User: The target is a DUF6415 family natural product biosynthesis protein from Streptomyces.

Target sequence: MKPLEAIVDDIGDVLAEQDPRESEFGEIAERLRGDLLRLVVIANAAGDGDGDAEVCRHLQRAHTLRSEALPDGSRQALGHLRRMAGVVNDLFERLAETNIVKEVG

Starting minibinder sequence: HYWRRLMRPFRPVLRRFRRATGTDPDAEDAEAAEAAASSPATRRRISSLQPQLRPYLKAIKEFLRRAQ

Predicted starting complex, target first:
């Protein structure tokens, strides 16, 4: 099971570090897809998606972005990575506000 | 707890980053927004925002590590 700290690292690789190299885009995209899936599983297990419209909206965005292929152009692919990392962050933050983000266990 | 205090300063920086990169969640046409964000001046703005996010992300990791 992927630790929550690793999710924060993936967010940082796209948002806070230097822009990733084009050769890294595919690997980063795979990590972000795993992050989105992990957070979707957490939200569903807690039942948050049932009653929180904001969480539901982020879950829909996560499903869409996770299923989309990276665009062929470098600029467009980087933008896609930034949107994925942004949704990871938004969902992570929202789940943390509802006290769902906990130790792995 | 301190979670909300930790996240509060991060939100405005992230919002500015999304605006500068054209990755605002309200954008209807993501490709057009990203194209507008490709200028050299905008790229410099993005480069100045990225270091502001780093300390916040590091602090989140420290918090999670201590909670384990």
């Amino acid at each position: 099971m992927k630790p929550l700290e690793a999710i924060v690292d993936d967010i940082g690789d796209v948002l806070a570090e230097q822009d990733p190299r084009e050769s890294e885009f595919g690997e980063i995209a795979e990590r972000l897809r795993g992050d989105l899936l992990r957070l979707v599983v957490i939200a569903n297990a807690a039942g948050d998606g049932d009653g929180d419209a904001e969480v539901c909206r982020h879950l829909q965005r996560a499903h869409t972005l996770r299923s989309e292929a990276l665009p062929d152009g470098s600029r467009q692919a980087l933008g896609h990575l930034r949107r994925m990392a942004g949704v990871v962050n938004d969902l992570f933050e929202r789940l943390a506000e509802t006290n769902i983000v906990k130790e792995v266990g | 707890h301190y979670w909300r205090r930790l996240m509060r300063p991060f939100r405005p920086v992230l919002r500015r980053f999304r605006r500068a990169t054209g990755t605002d969640p309200d954008a209807e046409d993501a490709e057009a927004a990203e194209a507008a964000a490709s200028s050299p001046a905008t790229r410099r703005r993005i480069s100045s925002l990225q270091p502001q996010l780093r300390p916040y992300l590091k602090a989140i990791k420290e918090f999670l590590r201590r909670a384990q």

Model: All structures and binding effects here are computed predictions, not measurements.

User: How would L14I/P51K change the binder's engagement with the target?

Model: It is predicted to weaken engagement greatly. In the starting design, binder L14 in helix 1 only grazes target N89, and binder P51 in helix 3 has no stable contact. The candidate cannot be placed reliably on the target, and those sparse contacts do not explain why. The starting design remains the running best.

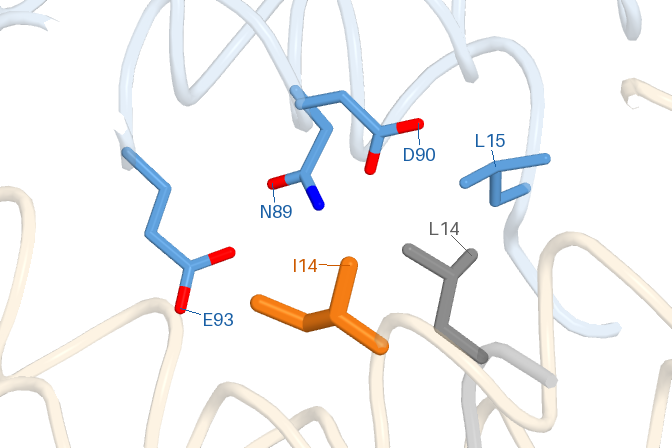
Binder L14I near target L15, N89, D90 and E93, with the old side chain gray, the new one orange and target residues blue. The close-ups each come from a single predicted structure, whose polar contacts are dashed; only those that persist from model to model count as bonds in the text.

User: Does F17I make this a weaker binder?

Model: Yes, the prediction is a weaker binder. Binder F17 in helix 1 rests against target L15, and with isoleucine there is no dependable bound arrangement. Both side chains are hydrophobic, so the ring's reach or flat shape may be what suits this spot. F17 stays.

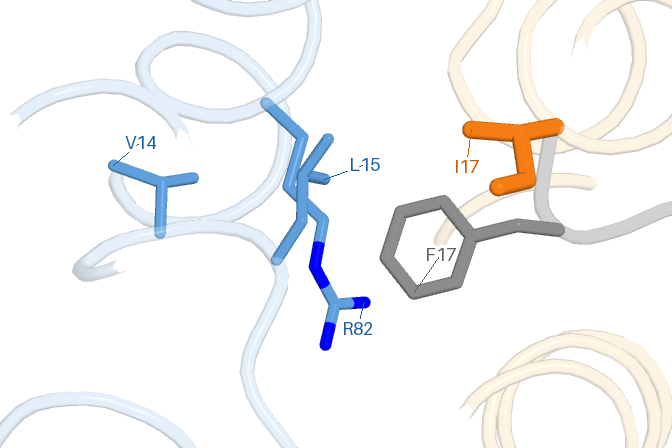
Binder F17I with target V14, L15 and R82.

User: Is W3F/F10P predicted to strengthen or weaken binding?

Model: It is predicted to weaken it greatly. In helix 1, binder W3 lies against target F92, A96 and E97, while binder F10 has no lasting contact. The candidate's placement is uncertain. Phenylalanine offers less surface than tryptophan, and proline can disrupt a helix, so either substitution could contribute. Neither is kept.

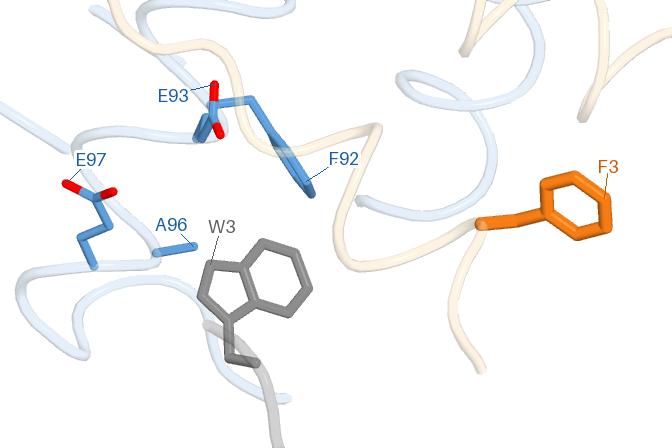
Binder W3F laid onto the earlier pose, with target F92, E93, A96 and E97.

User: How would F10P/S38H change engagement?

Model: Modelled engagement becomes much weaker, and the pair is dropped. Binder F10 has no regular target partner, and binder S38 in helix 2 only brushes target R75. No convincing complex emerges. Both candidates containing F10P fare badly, which suggests that proline damages helix 1, although neither isolates it.

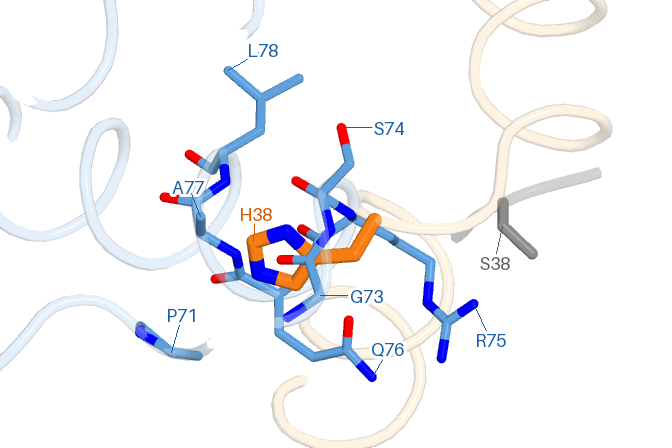
Binder S38H laid onto the earlier pose, with target R75 and its neighbours.

User: Does W3L/I46A make the binder weaker?

Model: Not weaker, just about equivalent in the predictions. Leucine at binder position 3 retains target A96 but gives up F92 and E97. In helix 3, alanine removes binder I46's light touch on target R82. New packing of binder M7, L14 and R18 against target F92, N89 and G86, respectively, may compensate. The running best is unchanged.

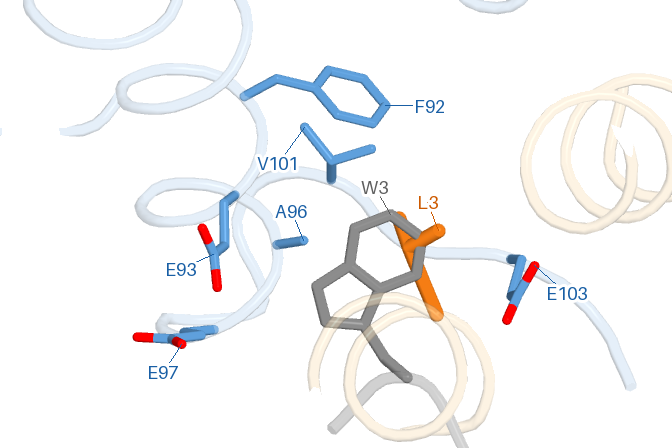
Binder W3L with target F92, E93, A96, E97, V101 and E103.

User: Is R18E/I60T predicted to strengthen or weaken binding?

Model: It is predicted to weaken it. Binder R18 in helix 1 forms a salt bridge with target D90 and a hydrogen bond to the backbone of target G86. Binder I60 in helix 3 nestles against target V8 and F92. The candidate has no reliable placement. Glutamate could repel D90, and threonine is smaller and more polar than that hydrophobic patch probably favors, but their effects cannot be separated. Neither carries forward.

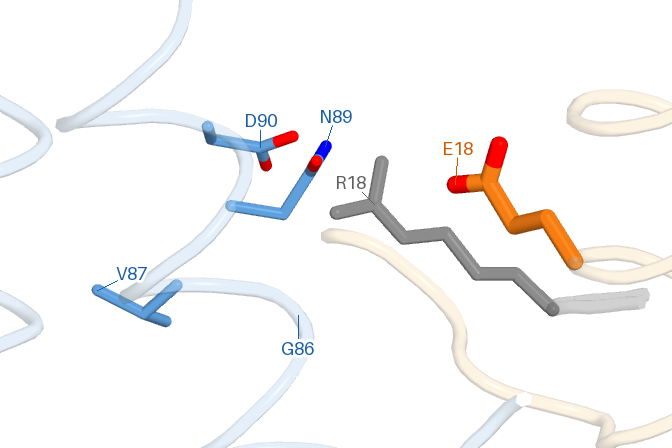
Binder R18E laid onto the earlier pose, with target G86, V87, N89 and D90.

User: What would H1S/F10H do to engagement?

Model: It strengthens predicted engagement and becomes the running best. Neither binder position, at the chain's start or in helix 1, holds a steady target contact before or after. Elsewhere, binder L57 gains packing against target I11, and binder F63 against target A96. The benefit may come indirectly from how helix 3 settles, and neither substitution can be credited alone.

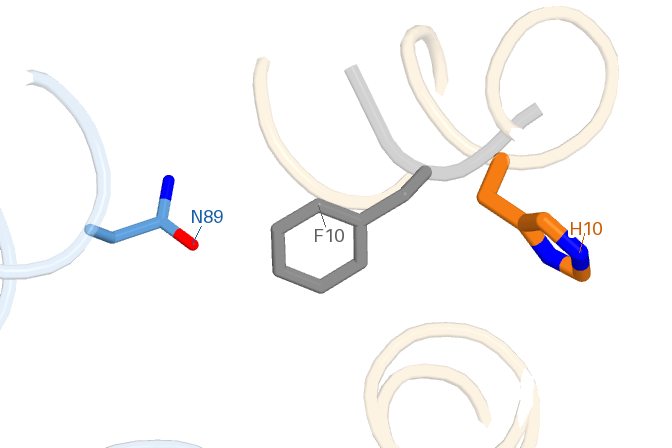
Binder F10H with target N89.

User: Would R65M give a weaker binder?

Model: No, computed binding is about the same. Binder R65 in helix 3 forms a salt bridge with target E5, which uncharged methionine loses. Binder F17 and T23 gain packing against target R82 and G79, respectively, while binder L57 loses target V8. The bridge appears dispensable, or these shifts offset its loss. The running best keeps R65.

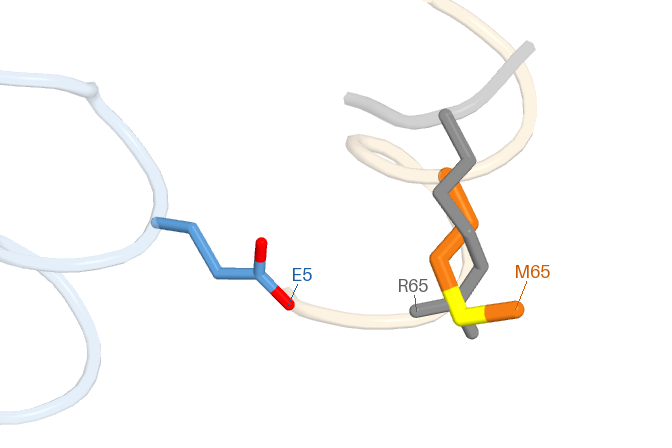
Binder R65M with target E5.

User: Is Y56A expected to strengthen or weaken binding?

Model: It is expected to weaken it sharply. Binder Y56 in helix 3 hydrogen-bonds to target N89 and E93 and also leans against N89. Alanine has neither the ring nor the hydroxyl, and the candidate finds no trustworthy position on the target. Tyrosine seems to anchor this polar patch, and it stays.

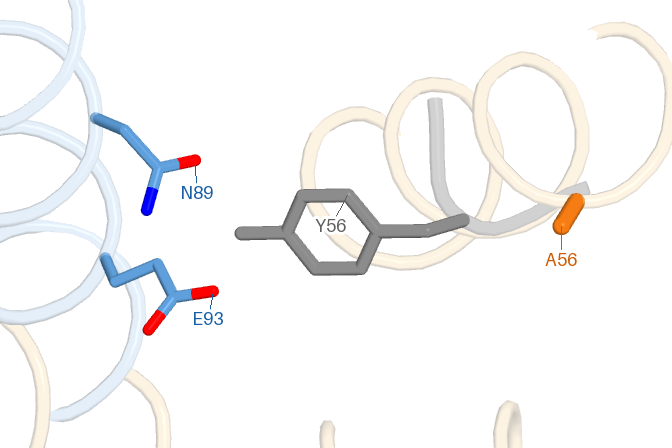
Binder Y56A laid onto the earlier pose, with target N89 and E93.

User: How would L14V change engagement?

Model: It greatly strengthens modelled engagement and joins H1S/F10H in the running best. Binder L14 only skims target N89 and E93, and the shorter valine makes no persistent contact. Binder R18 trades its hydrogen bond to target G86 for packing there and approaches the like-charged target R61. Binder P25 leaves R61 and gains a backbone hydrogen bond with target R57, while binder S38 loses target R75. A smaller side chain may let the binder settle differently, but these mixed changes do not clearly explain so large a gain.

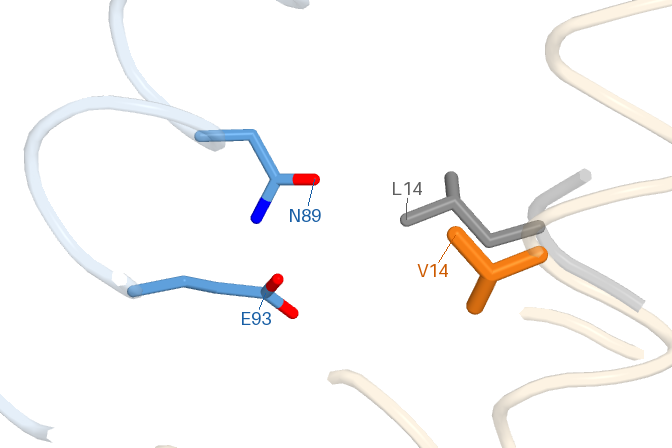
Binder L14V with target N89 and E93.

User: Does F17A/R54K make this a weaker binder?

Model: Yes, much weaker by prediction, so it is set aside. Alanine removes the binder ring that meets target L15. Binder R54 in helix 3 forms a salt bridge with target E17, and lysine preserves its charge with a different geometry. No reliable complex results. Together with F17I, this points toward a need for the ring, though R54K may contribute.

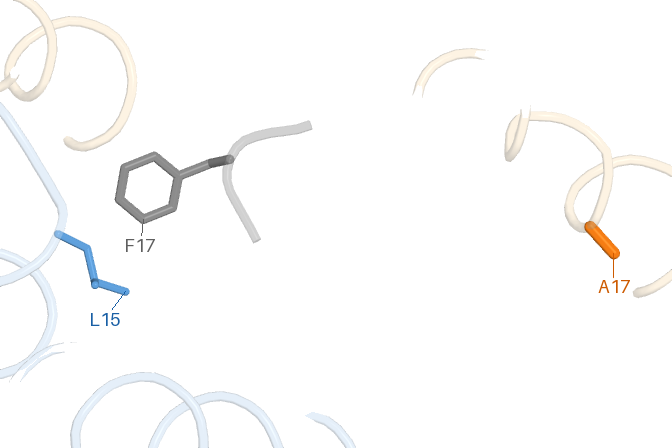
Binder F17A laid onto the earlier pose, with target L15.

User: Is E34P/F63A predicted to strengthen or weaken binding?

Model: It is predicted to weaken it. Binder E34 in helix 2 loses its salt bridge to target R83, and binder F63 in helix 3 loses its packing against target A96. Neither replacement makes a stable contact, and binder W3 also parts from target E97. Lost charge pairing, lost hydrophobic surface or helix strain from proline could each matter. Neither substitution is kept.

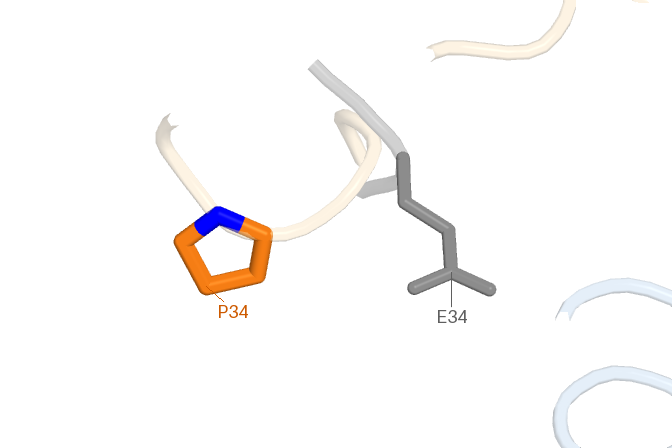
Binder E34P, with the old binder laid onto the new pose and no target residue close enough to draw.

User: How would T23S affect engagement?

Model: It weakens predicted engagement greatly. Binder T23, in the loop after helix 1, sits against target R82 and R83, whereas serine reaches only R82. Binder P25 loses its backbone hydrogen bond with target R57 and returns to target R61, and binder I46 loses target R82. Threonine's extra methyl group may seat the loop against the arginines' hydrocarbon stems. T23 stays.

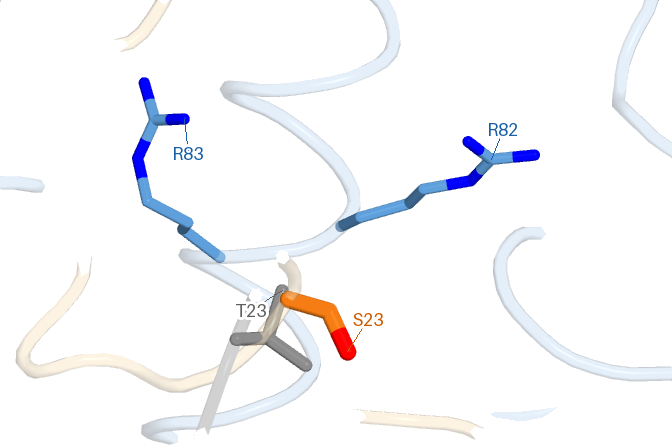
Binder T23S with target R82 and R83.

User: Is the binder weaker with Y56L?

Model: Yes, it is predicted to be far weaker. Leucine offers hydrophobic bulk but cannot reproduce binder Y56's hydrogen bonds to target N89 and E93, and the bound arrangement becomes uncertain. As alanine also fares badly, this site probably needs tyrosine's hydroxyl, its ring or both. The running best retains Y56.

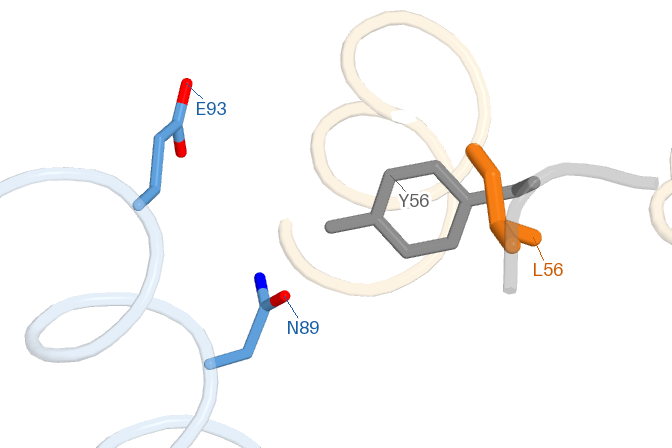
Binder Y56L with target N89 and E93.

User: Is T42G predicted to strengthen or weaken binding?

Model: It is predicted to strengthen it, and it joins the running best. Binder position 42 in helix 3 has no consistent target contact as either threonine or glycine, so contacts do not explain the gain. Glycine allows more backbone freedom, which might ease the positioning of this helix, but that is conjecture.

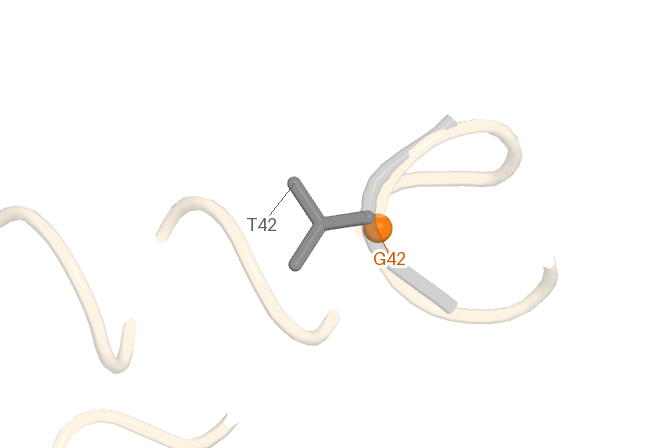
Binder T42G, with no target residue close enough to draw.

User: How would P12R/F63T change engagement?

Model: Computed engagement weakens, and the pair is not kept. Binder position 12 in helix 1 has no steady partner either way. Binder F63 lies against target A96 and K102, and threonine loses both. Binder W3 exchanges target E93 for V101, binder M7 picks up E93, and binder H10 hydrogen-bonds to target N89. Meanwhile, binder P25 and I46 lose target R57 and R82, respectively. Both candidates replacing F63 do worse, suggesting that its ring is useful, though each carries another substitution.

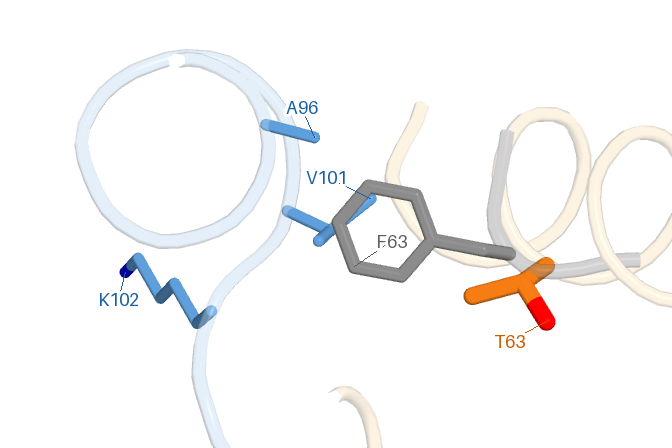
Binder F63T with target A96, V101 and K102.

User: Does P51S make this a weaker binder?

Model: Yes, predicted binding is much weaker, so P51 stays. Binder P51 lightly touches target E17, while serine brushes target A16. Next door, binder Q50 loses its backbone-to-backbone hydrogen bond with E17 and its packing against target Q18. Binder P25 swaps its bond with target R57 for packing against R61, and binder K61 gains target E5. Proline's rigidity may hold Q50 against the target loop, which would also fit the L14I/P51K result.

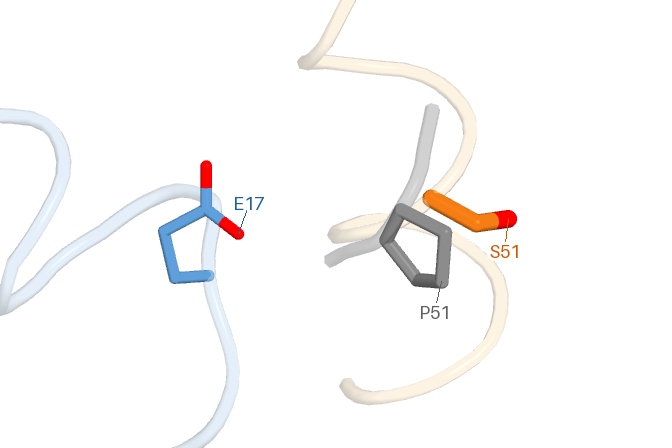
Binder P51S with target E17.

User: Which design is best overall?

Model: The design carrying H1S/F10H/L14V/T42G is best. It is predicted to bind far better than the start, with a confidently modelled interface.

Its sequence: SYWRRLMRPHRPVVRRFRRATGTDPDAEDAEAAEAAASSPAGRRRISSLQPQLRPYLKAIKEFLRRAQ

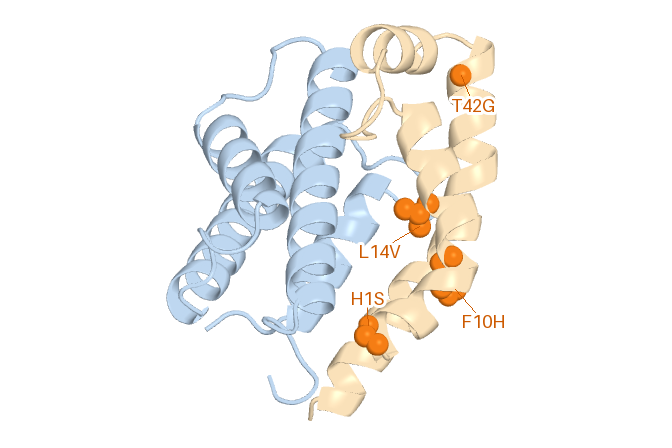
The whole final complex, with the target pale blue, the binder pale orange and side chains that differ from the start as orange spheres.

User: What does this target want from a binder?

Model: The predictions most clearly favor binder Y56 for hydrogen bonding to target N89 and E93, aromatic F17 against target L15, T23 against target R82 and R83, and rigid P51 beside the target loop around E17. They also favor the smaller valine at binder position 14 and glycine at 42, along with the S1/H10 pair, although none makes a steady contact.

Evidence from paired substitutions is less direct. It favors a positive side chain at binder position 18 for target D90, a negative one at 34 for target R83, a hydrophobic one at 60 for target V8 and F92, and an aromatic one at 63 for target A96 and K102. Binder positions 3, 46 and 65 appear more tolerant.

The predictions argue against trimming binder F17, T23 or Y56, against replacing P51 and, more tentatively, against putting proline into the helices at positions 10 or 34.